Interviewer: What is the target?

Designer: It is a PRD domain of AcpA, a positive regulator of capsule synthesis in Bacillus anthracis. The site is a largely helical surface, with hydrophobic side chains flanked by charged ones.

Interviewer: The target sequence is: PFTEYKEEMLIDYINYIEEKLEIVFYSNDKRRMAFIMTILFKRIKQGHKVKFSEWIIKETMESIYYKKIFEGKNVIKVNKNRSLNIEEQVLLVIMVKLSRYVSKDE

The starting design, a 70-residue minibinder, is: MTEAEGPIEFLRRRIREFLEEIGQGKTVNEIARMIADLFDPKSKREKIIAQELAYALAKELVDIYEELMQ

The predicted pose of the binder on its target:
Amino acid sequence: PFTEYKEEMLIDYINYIEEKLEIVFYSNDKRRMAFIMTILFKRIKQGHKVKFSEWIIKETMESIYYKKIFEGKNVIKVNKNRSLNIEEQVLLVIMVKLSRYVSKDE
Amino acid sequence: MTEAEGPIEFLRRRIREFLEEIGQGKTVNEIARMIADLFDPKSKREKIIAQELAYALAKELVDIYEELMQ
């Protein structure tokens, strides 16, 4: 029932984020992100609305994470058949903000 | 642990486990608490964000369960 949005493409999104932010997520954090994205991206694609308080959306879209991932050239192209809409972008950045990672540069 | 569960297998098992909890009568709020426990927020703001994310996920899982039982 969840195969409409392939789990393999979720790994590509996570790898892209690690590249853009120059970080490495912990394994449990990657698994949690994949779990959440599989369910919520599928529901959003089916037309369901996933609602967050406006202050969370605003804080998310103003964050350095959102800017580095989505406001540059070469916006995510990992899924050539489907680009992320604003709702999915906010969700992705929220998950990044809640995840633990180490920086590659330090 | 003797076998490594791949990310896709982990994902499918976790989804099944939550759907089973819903089938046992867990409410949206109970599922949301279970999901929120997967996070380790470092501030009150992060905790609120995690709780809203967890509630959103729990609501969709309950809706999915109800659709499957139709």
């Amino acid at each position: 029932p969840f195969t409409e949005y392939k789990e393999e493409m979720l790994i590509d999104y996570i790898n892209y984020i690690e590249e853009k932010l120059e970080i490495v997520f912990y394994s449990n954090d990657k698994r949690r992100m994949a779990f959440i994205m599989t369910i919520l991206f599928k529901r959003i694609k089916q037309g369901h609305k996933v609602k967050f308080s406006e202050w969370i959306i605003k804080e998310t879209m103003e964050s350095i994470y959102y800017k580095k991932i989505f406001e540059g050239k070469n916006v995510i192209k990992v899924n050539k058949n489907r680009s992320l809409n604003i709702e999915e972008q906010v969700l992705l950045v929220i998950m990044v903000k809640l995840s633990r990672y180490v920086s590659k540069d330090e | 642990m003797t076998e490594a569960e791949g990310p896709i297998e982990f994902l499918r098992r976790r989804i099944r486990e939550f759907l089973e909890e819903i089938g046992q009568g867990k409410t949206v709020n109970e599922i949301a608490r279970m999901i929120a426990d997967l996070f380790d927020p470092k501030s009150k703001r992060e905790k609120i964000i995690a709780q809203e994310l967890a509630y959103a996920l729990a609501k969709e899982l309950v809706d999915i369960y109800e659709e499957l039982m139709q």

How are its variants judged?

Designer: Each carries mutations in the binder and is compared with the baseline, the best design so far. Every structure and outcome here is computed, and none is measured.

Interviewer: If R14I, L53I and E60A go into the binder, is the complex more or less stable?

Designer: About equally stable, by prediction, so the baseline stays. Ile53 keeps the target's Ile36 and Phe52 and adds Ile94 and Met95, while Ala60 gives up a salt bridge to target Arg43. Position 14 still meets target Phe35. Gains and losses may cancel.

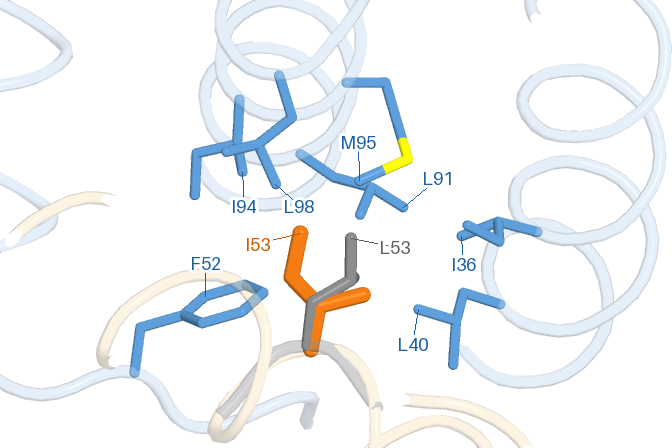
L53I among target Ile36, Phe52, Ile94 and Met95, with the old side chain gray, the new one orange and target residues blue. Dashes in these pictures mark polar contacts in a single prediction; the text follows the consensus of the predictions, so the two can differ.

Interviewer: How would you describe the impact of E46Q, L53F and A56I on binding?

Designer: Negative, the prediction says. Phe53 reaches further among the target's Leu91, Ile94 and Met95, and Ile56 meets its Val50 and Phe52, but Gln46 nearly loses target Leu98. The added contacts don't explain the decline, though the ring may crowd its pocket.

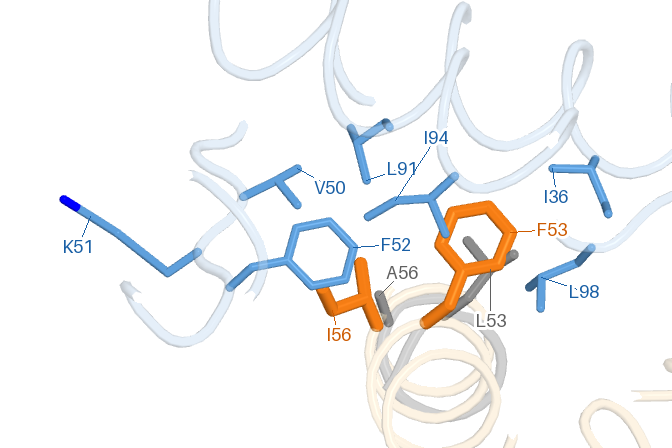
L53F and A56I beside target Ile36, Val50, Phe52 and Ile94.

Interviewer: Does binding survive L38Y, E60S and D63E intact?

Designer: Yes, predicted binding is about the same. Ser60 loses the salt bridge to target Arg43 while Glu63 forms one, possibly compensating. Tyr38 adds contact with the target's Arg32 and Phe35, without a net gain for the variant.

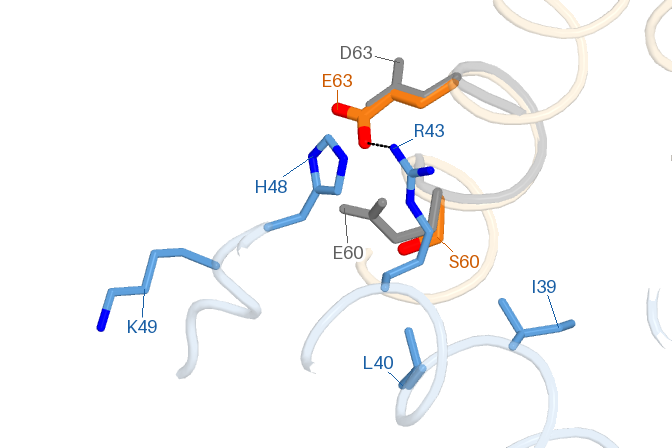
E60S and D63E near target Leu40 and Arg43.

Interviewer: With I48T and E67S, is the complex more or less stable?

Designer: About equally stable in the model. Threonine rests against target Trp55 as isoleucine does. Ser67 drops a salt bridge to target Arg43, which suggests that this bridge is dispensable while the binder's Glu60 supplies another.

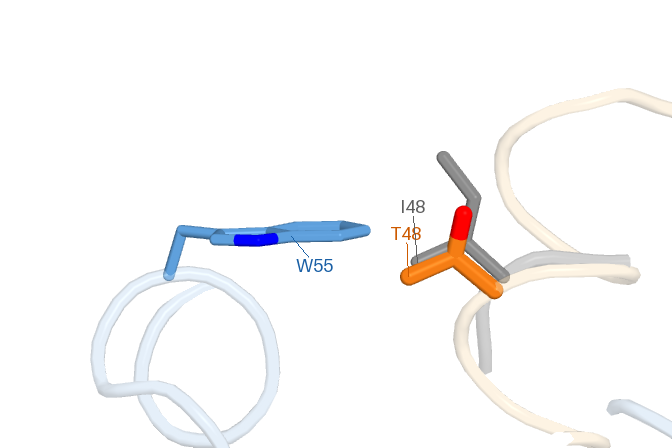
I48T next to target Trp55.

Interviewer: What impact do F10W and L38F have?

Designer: Most likely a negligible one on predicted binding. Both new rings reach target Phe35, which the binder's first helix already covers, so they may add little. The binder's Lys42 also comes near target Arg100, a potentially repulsive pairing.

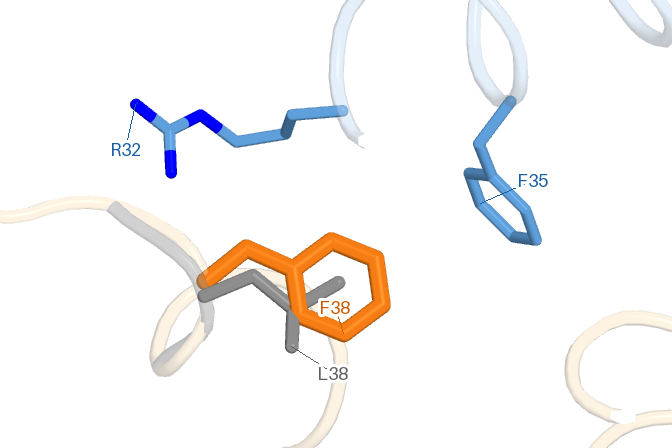
L38F beside target Arg32 and Phe35.

Interviewer: Does binding come through F10E, R14F and R45Y intact?

Designer: No, it is predicted to weaken. Glu10 gains a salt bridge to target Arg31, and Phe14 stays on target Phe35. Tyr45 trades the bridge to the target's Glu59 for a hydrogen bond to its Lys97. That trade may be costly, as may losing the ring at binder position 10.

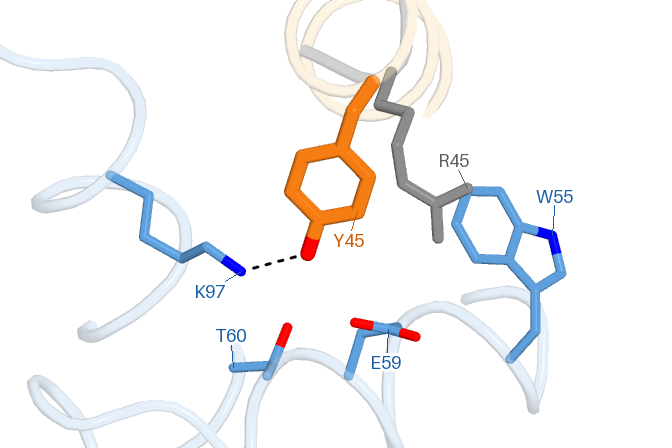
R45Y among target Trp55, Glu59 and Lys97.

Interviewer: Would I8N and R45M make the complex more or less stable?

Designer: Less stable, as computed. Asn8 hydrogen-bonds to the target's Tyr5 and Glu7, but such bonds may only repay the cost of shedding water. Met45 stays against the target's Trp55 and Glu59, yet has no charge to sustain the salt bridge.

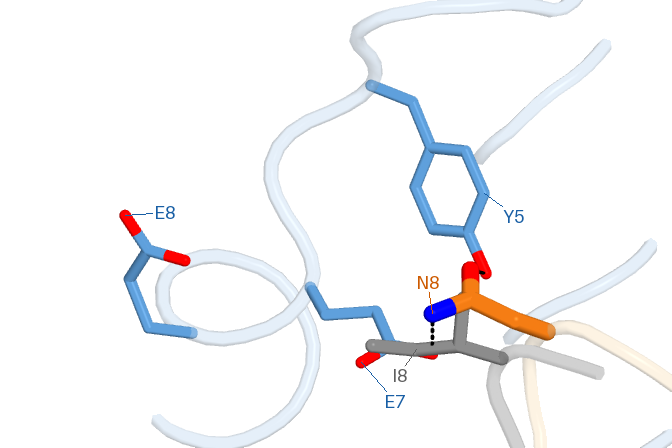
I8N near target Tyr5, Glu7 and Glu8.

Interviewer: How would you describe the effect of F10D, F39Q and R45Y?

Designer: Strongly negative, by prediction. The binder cannot be placed reliably, so its new contacts are unknown. In the baseline, Phe39 lies against the target's Arg32, Ile36 and Leu98. Polar glutamine plausibly removes a hydrophobic anchor, although the binder also loses Phe10 and Arg45.

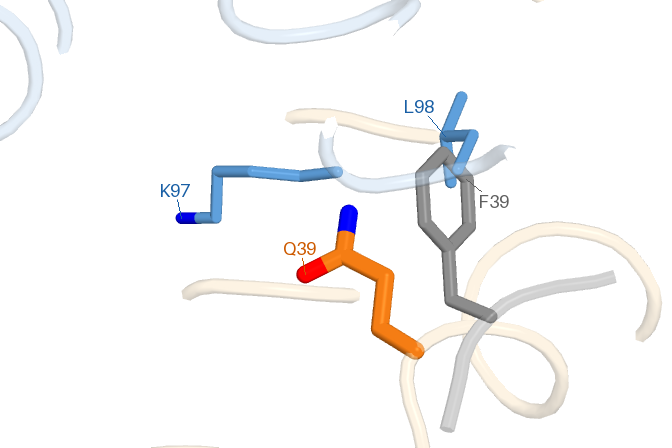
F39Q near target Lys97 and Leu98, with the old binder superimposed on the new pose.

Interviewer: Does binding hold up with R14F, L53F and L57V?

Designer: No, modelled binding weakens. Phe14 keeps target Phe35, whereas Val57 loses both that residue and target Ile39. Phe53 again spreads through the pocket around target Ile94. Both variants carrying it fare worse, which hints at excess bulk without isolating the cause.

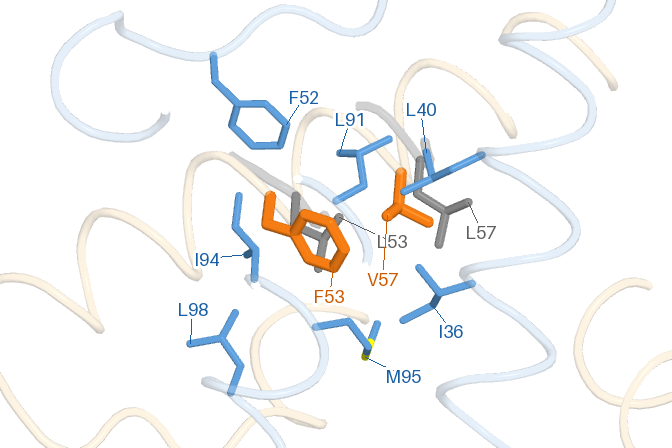
L53F and L57V among target Ile36, Leu40, Phe52 and Ile94.

Interviewer: If I8R, E46F and I48S go in, what happens to stability?

Designer: The complex is expected to be less stable. Arg8 forms a salt bridge with target Glu7, while Phe46 and Ser48 retain the target's Leu98 and Trp55, respectively. However, binder Leu53 loses the target's Ile36 and Phe52, and that lost packing may outweigh the new charge pair.

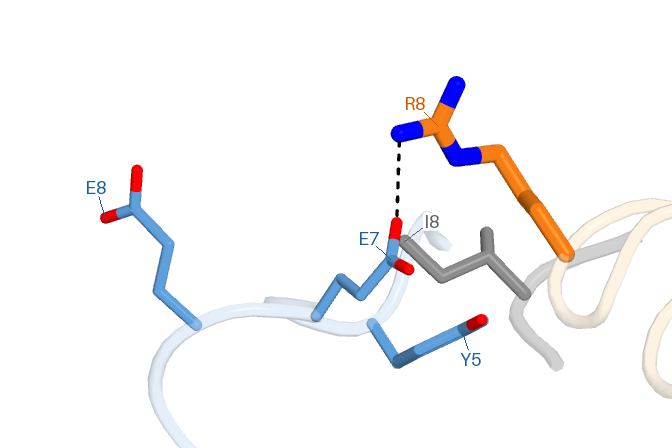
I8R beside target Tyr5, Glu7 and Glu8.

Interviewer: What is the impact of A4N, D40P and A56I?

Designer: Positive, according to the prediction, and this becomes the baseline. Where alanine only grazes the target, Ile56 sits against its Leu40 and Phe52. Pro40 meets target Arg100 and may stiffen the binder's loop, while Asn4 makes no lasting contact. A56I also appears in an earlier, poorer variant, so its companions seem to matter.

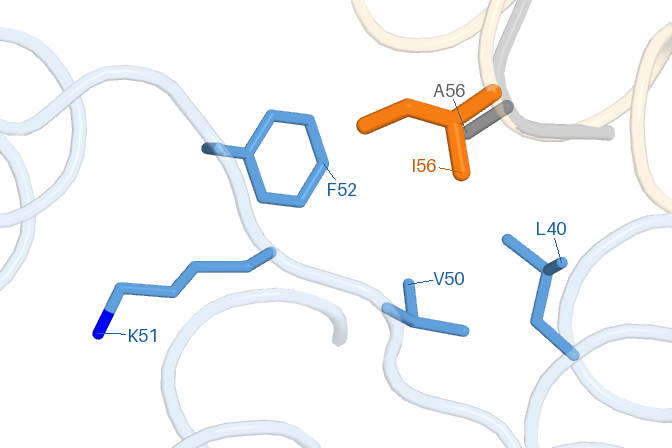
A56I near target Leu40, Val50 and Phe52.

Interviewer: Does binding survive I8L and L57T intact?

Designer: Yes, and it is predicted to improve, so both carry forward. Leu8 keeps the target's Glu7 and adds Glu8. Thr57 keeps the target's Ile39 but gives up Phe35 and Leu40, while the binder's Ile35 and Leu38 now reach target Phe35. The helices may settle differently, though the contacts don't clearly explain the gain.

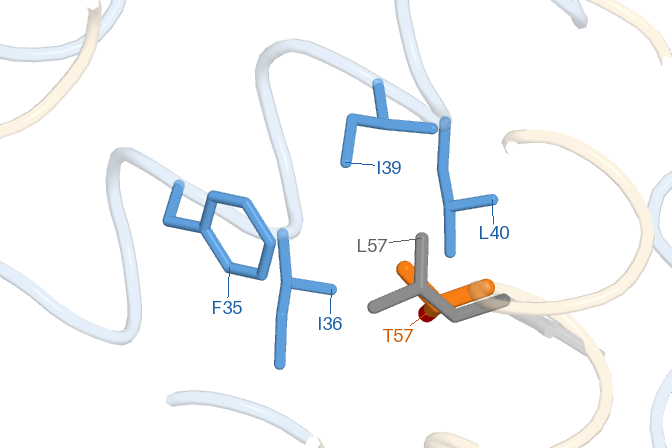
L57T beside target Phe35, Ile36, Ile39 and Leu40.

Interviewer: Is the complex more or less stable with I56V and I64Q?

Designer: Less stable in the model. The shorter Val56 touches the target's Leu40 and Val50 but loses Phe52. Gln64 adds a hydrogen bond to the backbone of target Ile39, which apparently fails to make up for the reduced hydrophobic bulk at both positions.

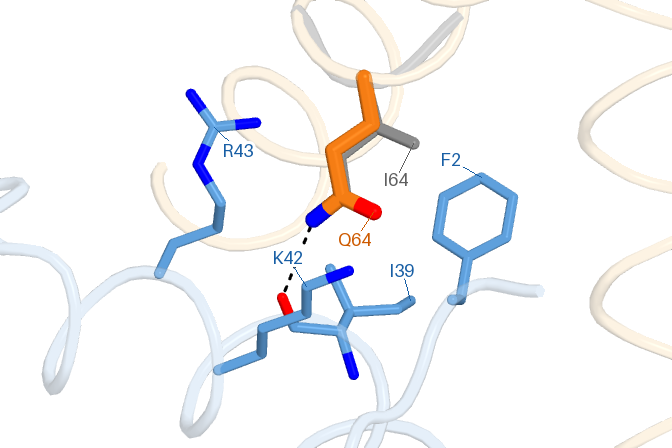
I64Q among target Phe2, Ile39 and Arg43.

Interviewer: How do T2D and I15M affect binding?

Designer: Negligibly, as far as the prediction goes, so neither is kept. Asp2 makes a backbone hydrogen bond to target Arg31, and Met15 extends to target Ile39. Meanwhile, the binder's Ile35 and Leu38 come away from target Phe35, perhaps offsetting those gains.

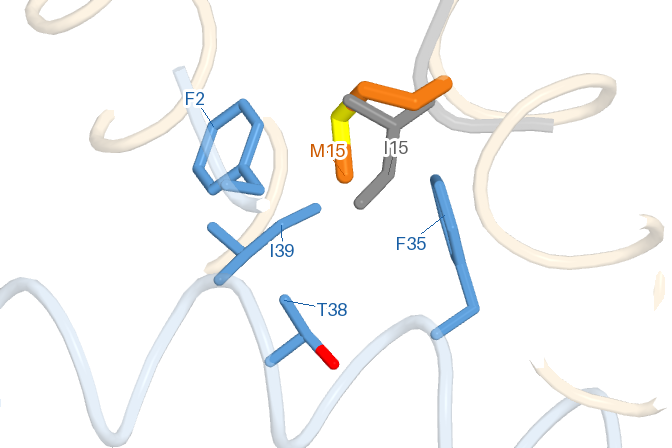
I15M near target Phe2, Phe35 and Ile39.

Interviewer: Does binding withstand L11A, R14K and E46L?

Designer: Yes, and computed binding improves, making this the baseline. Ala11 gives up the target's Glu7 and Thr38 and lies against its Ala34 and Phe35. A small side chain may let the helix sit closer, consistent with a new backbone hydrogen bond from binder Glu3 to target Arg31. Lys14 keeps target Phe35, and Leu46 gives target Leu98 a hydrophobic partner in place of a charged one. No mutation can take sole credit.

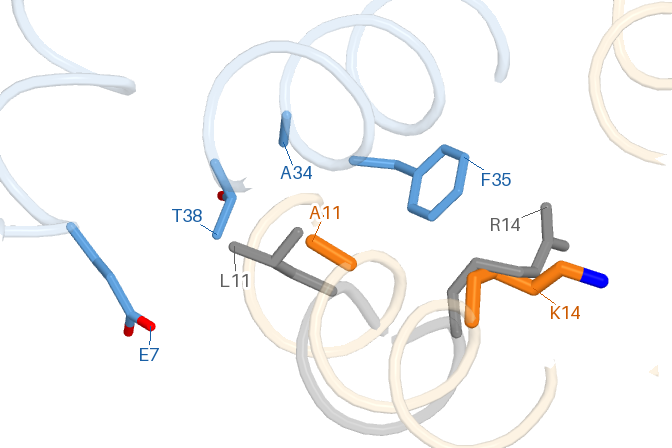
L11A and R14K beside target Glu7, Ala34, Phe35 and Thr38.

Interviewer: Would I56L and T57A leave the complex more or less stable?

Designer: About equally stable, by prediction, and the baseline stands. Leu56 keeps the target's Phe52 while exchanging Leu40 for Val50. Ala57 hardly reaches the target, suggesting that position 57 needs little direct contact in this setting.

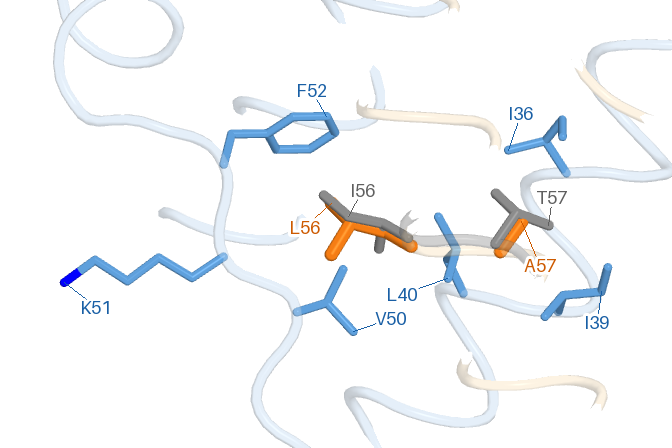
I56L and T57A near target Ile39, Leu40, Val50 and Phe52.

Interviewer: How would you describe the impact of P7D, F10W and K14L?

Designer: Most likely negligible, going by the model. Asp7 forms a salt bridge to target Arg31, but the binder's Glu3 and Glu5 lose their backbone hydrogen bonds to it, possibly an even exchange. Trp10 loses target Phe35, while Leu14 keeps it.

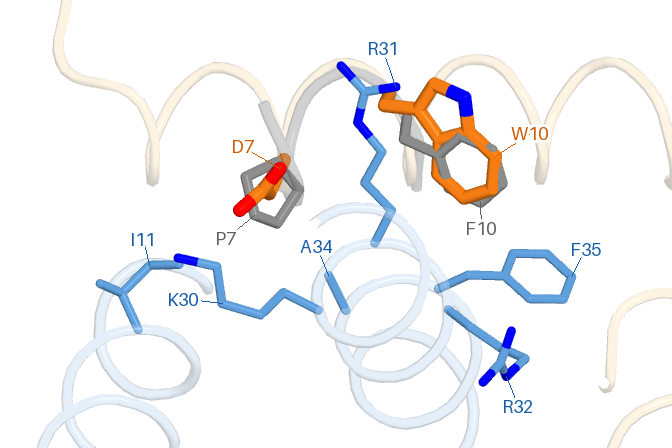
P7D and F10W among target Ile11, Lys30, Arg31 and Phe35.

Interviewer: Does binding survive A11L, K42D and E60A intact?

Designer: No, it is expected to weaken. Leu11 regains the target's Glu7 and Thr38, while binder Glu3 loses its bond to target Arg31. Asp42 loses lysine's hydrogen bond to the backbone of target Leu98, and Ala60 loses the bridge to target Arg43. An earlier variant tolerates E60A, so the other mutations are likelier causes.

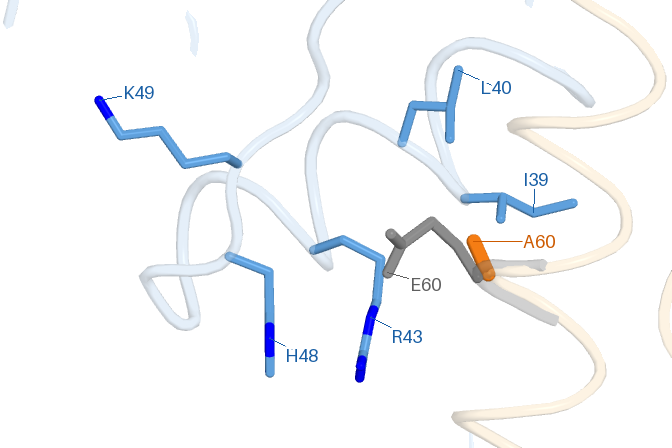
E60A beside target Leu40 and Arg43.

Interviewer: Which design is best overall?

Designer: The one carrying A4N, I8L, L11A, R14K, D40P, E46L, A56I and L57T. Its predicted binding is far better than the start's, and its interface is modelled with confidence.

Its sequence is: MTENEGPLEFARRKIREFLEEIGQGKTVNEIARMIADLFPPKSKRLKIIAQELAYITAKELVDIYEELMQ

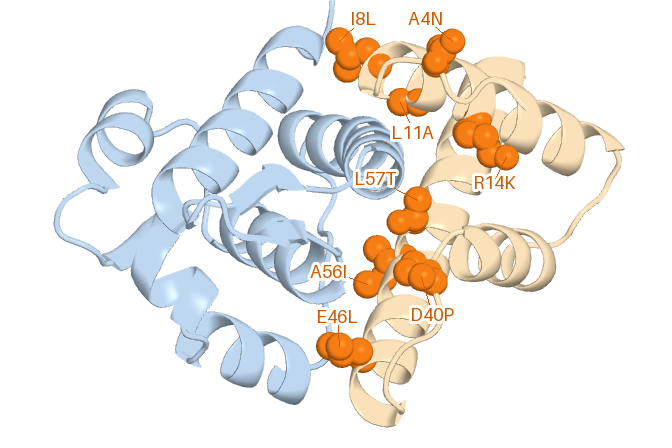
The whole final complex, with the target pale blue, the binder pale orange and side chains that differ from the start as orange spheres.

Interviewer: So what does this target want from a binder?

Designer: The predictions favor well-fitted hydrophobic side chains with polar partners around them, though mutations come in groups and individual roles are inferred. On the binder's first helix, Phe10, Ile15 and Phe18 gather around target Phe35. Alanine at 11 and an aliphatic residue at 8 appear to suit this face, while 14 accepts arginine, lysine, isoleucine or leucine.

Further along, the binder's Phe39, Leu46 and Ile49 cover target Leu98, and leucine or isoleucine at 53 and 56 meets target Phe52. Position 57 can be small. At the edges, binder Arg45 pairs with target Glu59, Lys42 bonds to the backbone of target Leu98, Glu52 bonds to target Ser53, and acidic residues face target Arg43, though neither Glu60 nor Glu67 alone seems essential.

The predictions lean against variants with phenylalanine at binder position 14 or 53, polar residues at 8 or 39, an acid at 10, or a replacement for Arg45. Extra contacts alone do not reliably improve predicted binding, and a smaller side chain can belong to the better design.